The target, the PTS IIA-like nitrogen-regulatory protein PtsN from Gammaproteobacteria: MNMKISDILSLSNIFSNIKCNSKKAAMELLAKNIANHDNGISQTDVIDCLVARERLGSTGIGNGIAIPHGRLKHCKKTIATFIQLHNSIDYESIDDIPVDLIFALIVPEESTDEHLEILAILARMLSEKKTVDSLRKATSSEEMFSILTN

The starting binder, a 124-residue nanobody: EVQLLESGGGEVQPGGSLRLSCAASGFTVSRNAMSWYRQAPGKQREWVSTIFAGGETEYAESVKGRFTISRDNAKNTLYLQMSSLRAEDTAVYYCARILLGGRPSIVNPPNTVWGQGTLVTVKP

Predicted starting complex, target first:
Amino acid sequence: MNMKISDILSLSNIFSNIKCNSKKAAMELLAKNIANHDNGISQTDVIDCLVARERLGSTGIGNGIAIPHGRLKHCKKTIATFIQLHNSIDYESIDDIPVDLIFALIVPEESTDEHLEILAILARMLSEKKTVDSLRKATSSEEMFSILTN
Amino acid sequence: EVQLLESGGGEVQPGGSLRLSCAASGFTVSRNAMSWYRQAPGKQREWVSTIFAGGETEYAESVKGRFTISRDNAKNTLYLQMSSLRAEDTAVYYCARILLGGRPSIVNPPNTVWGQGTLVTVKP
């Protein structure tokens, strides 16, 4: 089945112009956003799995963009959040450029190759200059949702 | 621009040793999961070894005890020390930076940066 970004990201989980001071604070905020979206998911469990994956190597893919992700036990579906930061933060990215656009997702632990497909789609989309420029200029969640799902 | 350049391949007798090098530019080796893969003629590319950002290492069962992955952070270079080489180790060896996904048993990881490869031939 071809998974679309609109299948995993809802408008209510897109946040613009967020002030955040550190990678740790960003990871905590991402976990909060994901847990608030689904009452069956613990914020503590989300941050633990995001941190566990990040420890293997930074998910900052360059050009100010990060795609934090992780597998979560008892998670029934893939859940995503997107944050546009007001100011960029150090994320230990591969190119040492601070991050201001973060697309995070949590996948069910039993998921196999499905999440690799969605990660490849995200990385390809967020490597396009036109898309990235539009996301940085966007001032509302509605505008960003349209860009991310188009 | 991100680049990976492998070197150190060549011909070797069974039981011999080689050290492969992978010079990286455009990113910091020590902040990434770095892997070696190999592809024998007529076979699919297979995972050999990974060193993670934190320094932990993992090996495919077929090379455990014979191969050692390491890195030199000052030179931004990844290494594979191969010993007790066998005919079945004959392959083109590729250095890879693994950016997305989980543990590195994956044959075709998404958004991986690959080098051009270096040929290792173990003579019969």
């Amino acid at each position: 089945m071809n998974m679309k970004i609109s299948d995993i990201l809802s408008l209510s989980n897109i946040f613009s112009n967020i002030k955040c001071n550190s990678k740790k604070a960003a990871m905590e905020l991402l976990a909060k956003n994901i847990a608030n979206h689904d009452n069956g998911i613990s914020q503590t469990d989300v941050i633990d799995c995001l941190v566990a994956r990040e420890r293997l190597g930074s998910t900052g893919i360059g050009n100010g963009i990060a795609i934090p992700h992780g597998r979560l036990k008892h998670c029934k579906k893939t859940i995503a959040t997107f944050i546009q930061l007001h100011n960029s933060i150090d994320y230990e990215s591969i190119d040492d450029i601070p991050v201001d656009l973060i697309f995070a997702l949590i996948v069910p632990e039993e998921s196999t190759d499905e999440h690799l497909e969605i990660l490849a789609i995200l990385a390809r989309m967020l490597s396009e200059k036109k898309t990235v420029d539009s996301l940085r200029k966007a001032t509302s969640s509605e505008e960003m949702f349209s860009i991310l799902t188009n | 621009e991100v680049q990976l350049l492998e070197s150190g391949g060549g011909e070797v007798q069974p039981g011999g040793s080689l050290r492969l090098s992978c010079a990286a530019s455009g990113f910091t080796v020590s902040r990434n999961a770095m892997s070696w893969y190999r592809q024998a003629p007529g076979k699919q590319r297979e995972w050999v070894s990974t060193i993670f950002a934190g320094g932990e290492t993992e090996y495919a069962e077929s090379v455990k005890g014979r191969f050692t992955i390491s890195r030199d952070n000052a030179k931004n270079t990844l290494y594979l020390q191969m010993s007790s080489l066998r005919a079945e180790d004959t392959a083109v060896y590729y250095c890879a930076r693994i950016l997305l996904g989980g543990r590195p048993s994956i044959v075709n990881p998404p958004n991986t940066v690959w080098g051009q490869g270096t040929l290792v031939t173990v003579k019969p």

The site on PtsN combined hydrophobic side chains with polar anchors. One helical stretch supplied Arg53 and Leu56, another supplied Leu116, Leu119 and Ala120, a strand carried His69, and loops contributed Ile61, Ile67, Ile94 and Asp96. Numbering runs sequentially along each chain and follows no antibody scheme.

In the starting binder's CDR1, Phe27 rested on target Ile94 and Arg31 formed a salt bridge with target Asp96. In CDR2, Phe52 and the backbone of Ala53 held target Leu56. CDR3 covered the rest of the site through Leu99, Leu100, Gly101, Ile106 and Pro110.

Nothing was measured at the bench, so every structure and every effect on binding here is a model's prediction. Each trial made one edit to the best design so far, called the reference.

In trial 1, the predicted interface with Gly54Trp was worse than that of the reference. This CDR2 glycine had only grazed target Arg55, and with tryptophan the model found no reliable pose. A large indole ring may have been hard to accommodate so near the contacts with target Leu56. The starting design remained the reference.

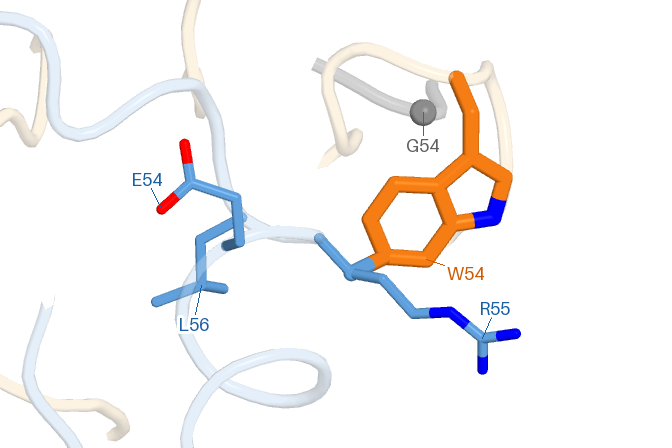
Gly54Trp, with the old residue in gray, the new one in orange, and target Glu54, Arg55 and Leu56 in blue. Throughout, dashed lines are the polar contacts of just the one model drawn; the text goes by what most predictions agree on, which may be fewer bonds.

Gly101Phe, in trial 2, was worth a look because it improved predicted binding. The CDR3 glycine had hydrogen-bonded through its backbone to target Arg53 and His69. Phenylalanine kept those bonds and laid its ring against target Arg53 and Leu56, probably covering surface that glycine had left bare. Elsewhere, binder Arg103 gained contact with target Leu56, while binder Ile106 left target Leu116. The edit was carried forward.

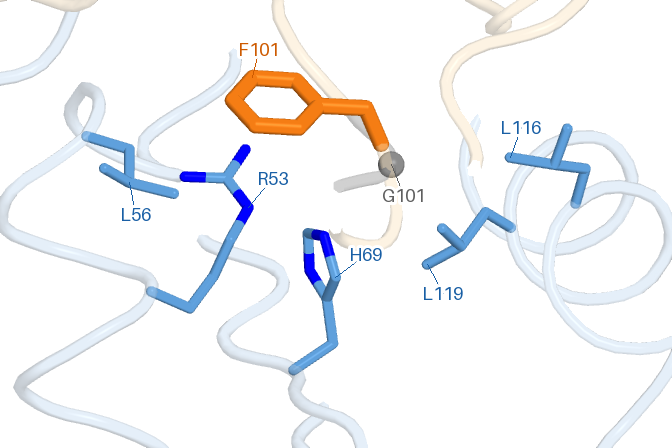
Gly101Phe with target Arg53, Leu56, His69, Leu116 and Leu119.

After Leu99Pro in trial 3, modelled binding deteriorated sharply. This CDR3 leucine had nestled against target Ile61 and Ile94 while its backbone bonded to target Arg53. The proline variant could not be placed with confidence. Proline has less hydrophobic reach and restricts the backbone, and either could have disturbed this arrangement. Leucine stayed.

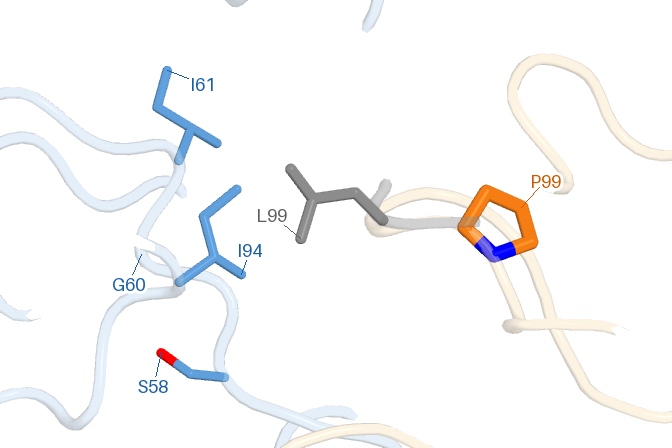
Leu99Pro with target Ser58, Gly60, Ile61 and Ile94.

With Leu99Phe in place in trial 4, predicted binding was far weaker than for the reference. Again no dependable pose emerged, although phenylalanine is hydrophobic and leaves the backbone free. Taken with the proline result, this suggested that target Ile61 and Ile94 suited leucine's particular size and branched shape. The edit was dropped.

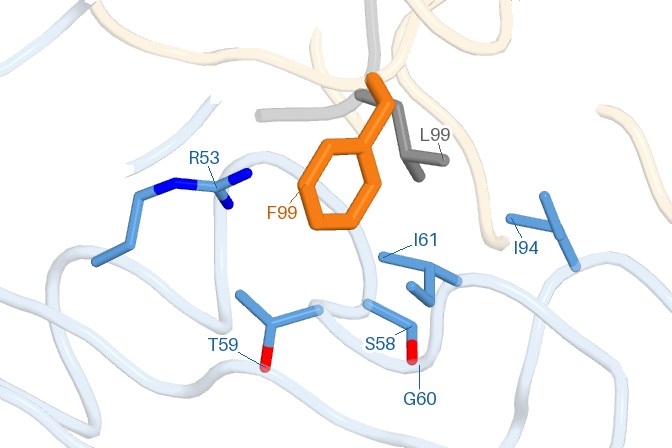
Leu99Phe with target Arg53, Ser58, Thr59, Gly60, Ile61 and Ile94.

When introduced in trial 5, Phe52Ser greatly impaired computed binding. The CDR2 ring had lain against target Leu56, and with serine the model could not settle on a complex. A small hydroxyl-bearing side chain presumably offered that leucine too little nonpolar surface. The reference kept Phe52.

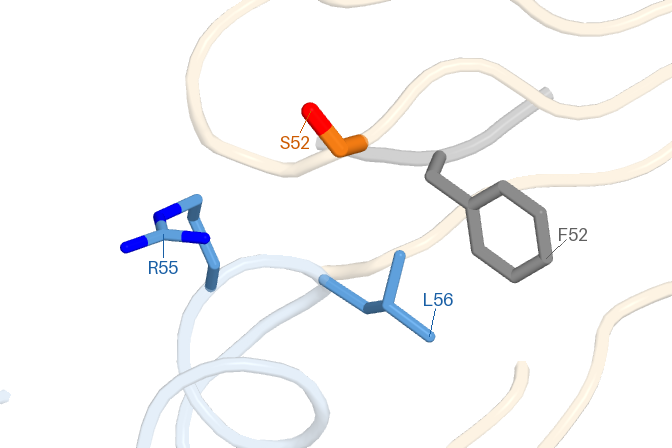
Phe52Ser with target Arg55 and Leu56.

In trial 6, the model indicated that Pro110Tyr weakened the interface severely. In the reference, this CDR3 proline sat against target Leu119 and Ala120, whereas the variant had no trustworthy pose. Proline's compact ring can lie close to a helix while stiffening its own loop, and tyrosine may have sacrificed both advantages. Proline was retained.

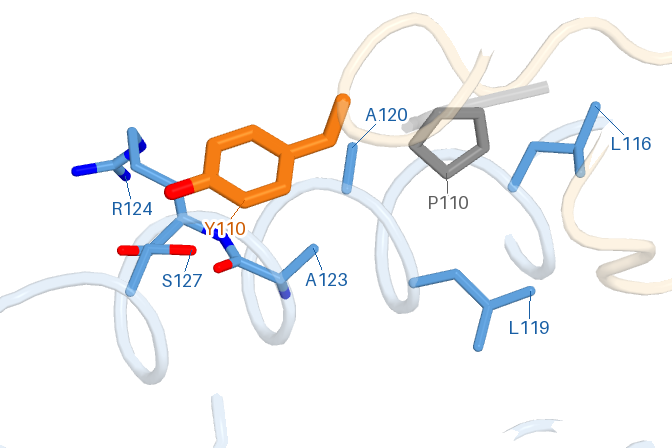
Pro110Tyr, laid onto the earlier design's pose, with target Leu116, Leu119, Ala120, Ala123, Arg124 and Ser127.

The predicted interface with Ser30Arg, in trial 7, was roughly equal to that of the reference. Neither residue at this CDR1 position made lasting contact with the target, which probably left the new charge with little to do. Elsewhere, binder Ile106 regained target Leu116 and binder Arg103 lost target Leu56. The edit was not adopted.

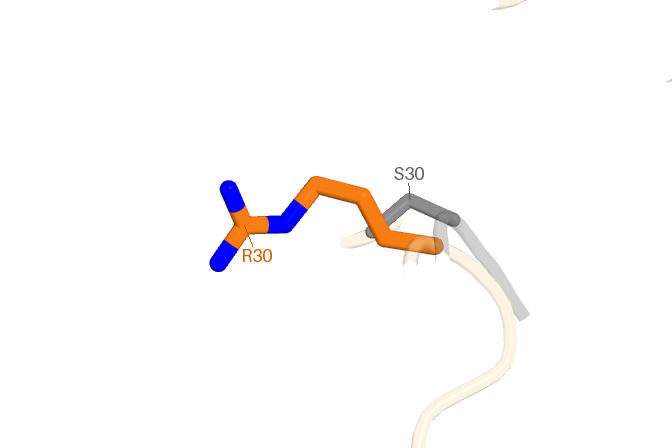
Ser30Arg, with no target residue near enough to be drawn.

Phe52Asn, in trial 8, deserved attention because it badly impaired predicted binding. The ring that had covered target Leu56 was gone, and the binder's placement became uncertain. Asparagine is larger than serine but also polar, so the two results together pointed to a need for hydrophobic surface here. The reference was unchanged.

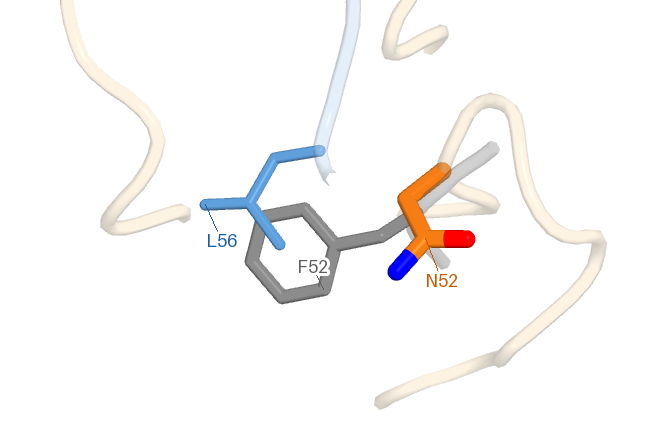
Phe52Asn with target Leu56.

After Gly54Asn in trial 9, modelled binding improved greatly. Glycine had brushed target Arg55, and asparagine only brushed target Arg55 and Leu56, so the contacts did not explain a gain this large. Asparagine tolerates many of the backbone angles that glycine adopts in turns, and it may have suited this loop as bulky tryptophan had not. The new reference carried both Asn54 and Phe101.

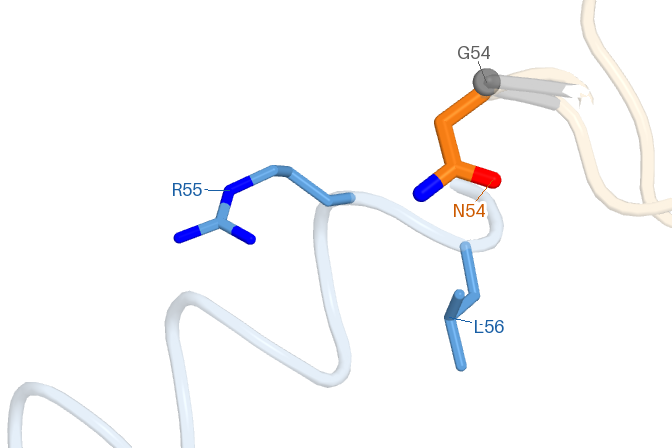
Gly54Asn with target Arg55 and Leu56.

With Ser105Asp in place in trial 10, predicted binding was about the same as for the reference. The CDR3 serine had made glancing contact with target Arg71, Thr112 and Leu116. Aspartate found no steady partner and formed no salt bridge with that arginine, though binder Pro110 picked up target Leu116. The position appeared peripheral, and serine stayed.

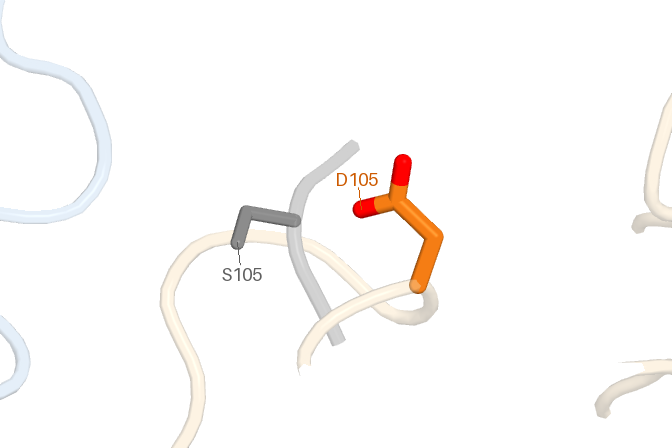
Ser105Asp, with the old binder laid onto the new pose and no target residue near enough to be drawn.

When introduced in trial 11, Arg103Tyr impaired computed binding. In the reference, this CDR3 arginine leaned on target Leu56 and bonded through its backbone to target Arg71. Tyrosine did both as well, so the contacts left the loss unexplained. Arginine's flexibility or charge may have mattered. The edit was set aside.

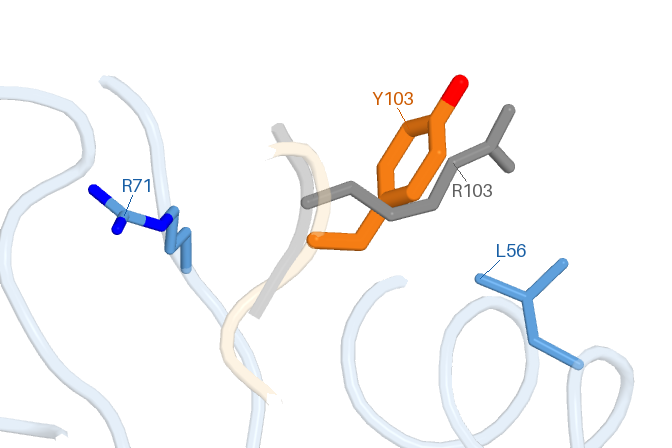
Arg103Tyr with target Leu56 and Arg71.

In trial 12, the model indicated that Arg31Lys left the interface about as strong as before. The CDR1 arginine had formed a salt bridge with target Asp96, whereas lysine merely skimmed target Gly57. The bridge therefore seemed to contribute little, as often happens when water competes for both charges. The reference kept Arg31.

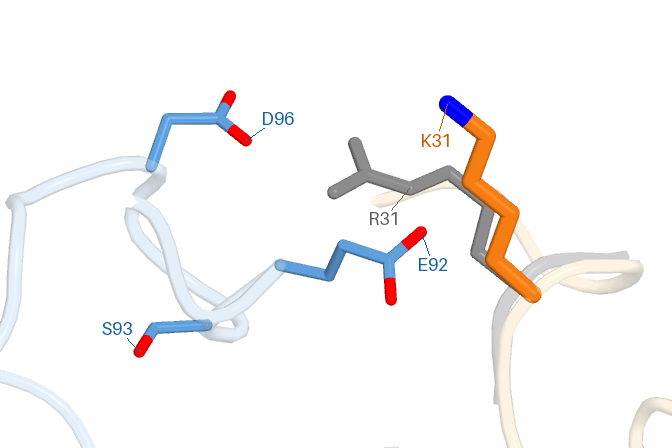
Arg31Lys with target Glu92, Ser93 and Asp96.

The predicted interface with Phe101Thr, in trial 13, was far worse than that of the reference. Phenylalanine's packing and its backbone bonds to target Arg53 and His69 gave way to faint contact with target Arg53 and Leu116. Binder Leu100 gained a backbone bond to target His69 but stopped packing against it and Ile67, and binder Arg103 lost its bond to target Arg71. A short, beta-branched residue seemed to have unsettled this whole stretch of CDR3, and phenylalanine stayed.

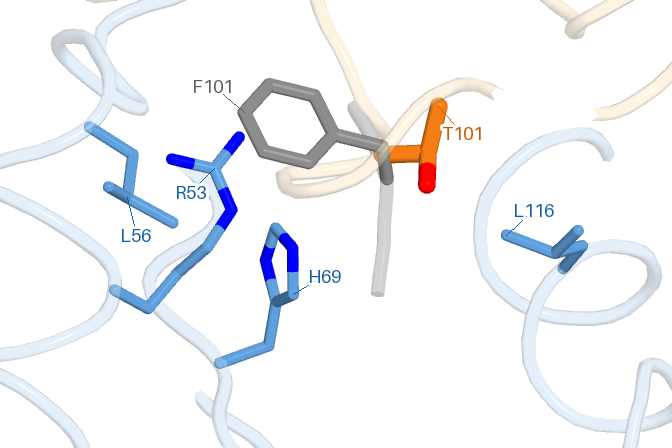
Phe101Thr with target Arg53, Leu56, His69 and Leu116.

Phe52Ile, in trial 14, was instructive because it strongly impaired predicted binding. Isoleucine still touched target Leu56, but the CDR3 contacts shifted. Binder Leu100 lost target Ile61 and Ile67, while binder Arg103 left target Leu56 and approached the like charge of target Arg71. New contacts from binder Pro104 to target Leu56 and binder Ile106 to target Leu116 did not make up the difference. Hydrophobicity alone was apparently insufficient, and the flat ring may have helped to seat the binder. Phe52 was retained.

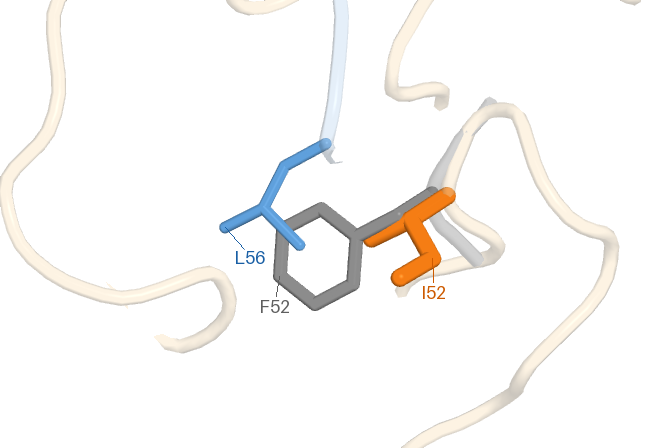
Phe52Ile with target Leu56.

After Arg103Phe in trial 15, modelled binding deteriorated. Like tyrosine, phenylalanine preserved the contact with target Leu56 and the backbone bond to target Arg71, although binder Leu100 came away from target His69. Since both rings fared worse than arginine, tyrosine's hydroxyl was unlikely to have been the main problem. The reference kept arginine.

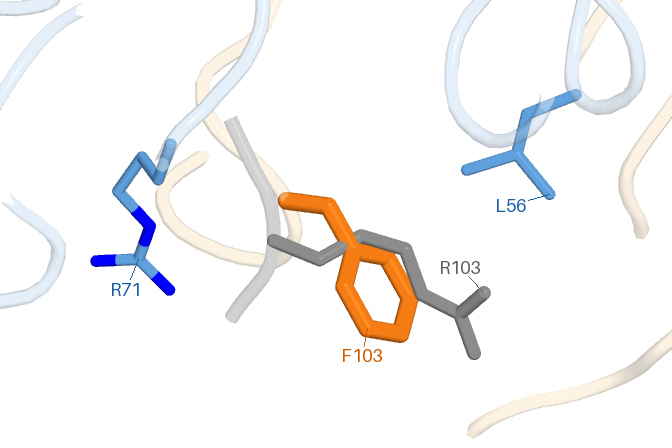
Arg103Phe with target Leu56 and Arg71.

With Phe101Pro in place in trial 16, predicted binding was much weaker than for the reference. Proline scarcely reached target Arg53 and kept neither the ring's packing nor the backbone bonds. Binder Arg103 lost its bond to target Arg71 and binder Pro110 left target Leu119, while binder Arg31 and Ile106 gained target Glu92 and Leu116, respectively. Glycine had made the bonds at position 101 without any side chain, so proline, like threonine, probably disfavored the backbone shape they required. The edit was dropped.

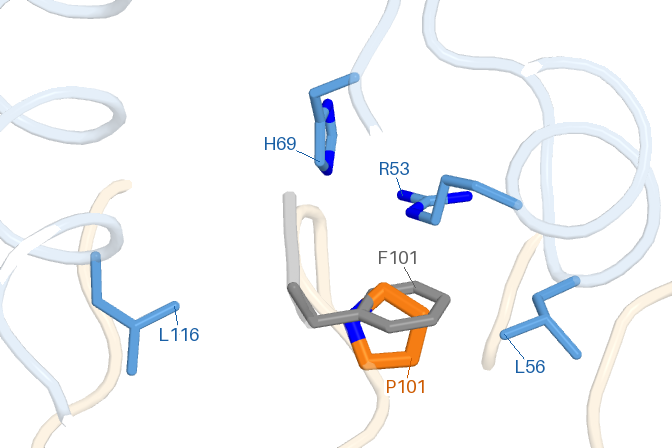
Phe101Pro with target Arg53, Leu56, His69 and Leu116.

When introduced in trial 17, Gly102Leu improved computed binding. This CDR3 glycine had lightly touched target Arg71, His115 and Leu116. Leucine bonded through its backbone to target Arg71 and packed against that residue, Val107, His115 and Leu119, apparently filling space between strand and helix. Binder Leu100 gave up target Leu119. Binder Arg103 lost target Leu56 and its own backbone bond to target Arg71, instead lying against that arginine despite their like charges and bonding to the backbone of target Glu109. Leu102 joined the reference.

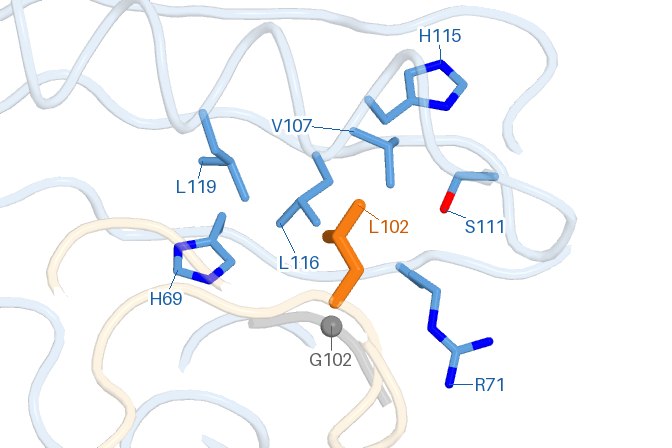
Gly102Leu with target His69, Arg71, Val107, Ser111, His115, Leu116 and Leu119.

The predicted interface with Ile106Asp, in trial 18, was better than that of the reference. Both residues at this CDR3 position rested against target Leu116, while binder Leu102 gained that leucine and lost target Val107. These contacts did not clearly explain the gain. Aspartate may have suited a partly exposed position or let Leu102 settle differently. The edit was kept.

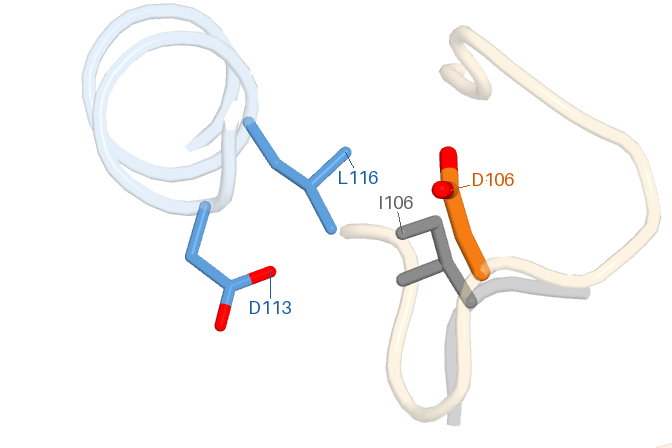
Ile106Asp with target Asp113 and Leu116.

The best design overall combined Gly54Asn, Gly101Phe, Gly102Leu and Ile106Asp. Its interface was modelled with confidence, and it was predicted to bind far better than the start.

Its sequence: EVQLLESGGGEVQPGGSLRLSCAASGFTVSRNAMSWYRQAPGKQREWVSTIFANGETEYAESVKGRFTISRDNAKNTLYLQMSSLRAEDTAVYYCARILLFLRPSDVNPPNTVWGQGTLVTVKP

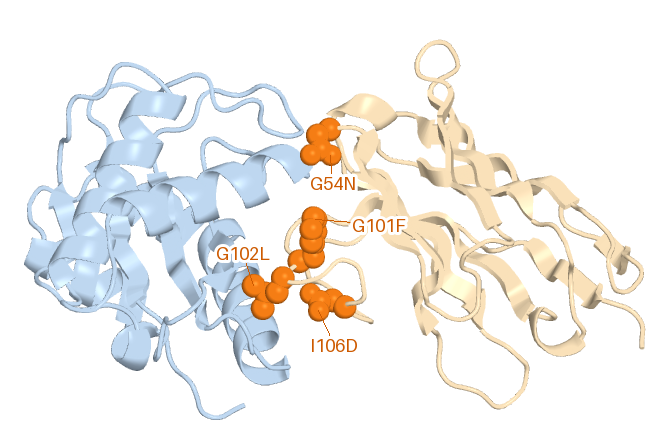
The whole final complex, with the target in pale blue, the binder in pale orange and the side chains that differ from the start as orange spheres.

The predictions favored a binder whose CDR3 paired fitted hydrophobic side chains with backbone hydrogen bonds to target Arg53, His69 and Arg71. That meant leucines at 99 and 100 for the target's loop isoleucines, phenylalanine at 101 against target Arg53 and Leu56, and leucine at 102 against target Arg71, His115, Leu116 and Leu119. Compact Pro110 suited the helix bearing target Leu119, and aspartate was preferred to isoleucine at 106. Arginine was preferred to either aromatic tried at 103, and in the final design it bonded to target Glu109 and Ser111. In CDR2, the predictions favored phenylalanine at 52 over target Leu56 and asparagine at 54, on either side of the backbone bond made by binder Ala53.

The same predictions argued against proline at 99 or 101, threonine at 101, polar or branched replacements for Phe52, and large rings at 54, 99, 103 or 110. The edits tried at binder positions 30, 31 and 105 made little difference. Added bulk was favored where a glycine had apparently left room for it, and even there the size and shape of the side chain mattered.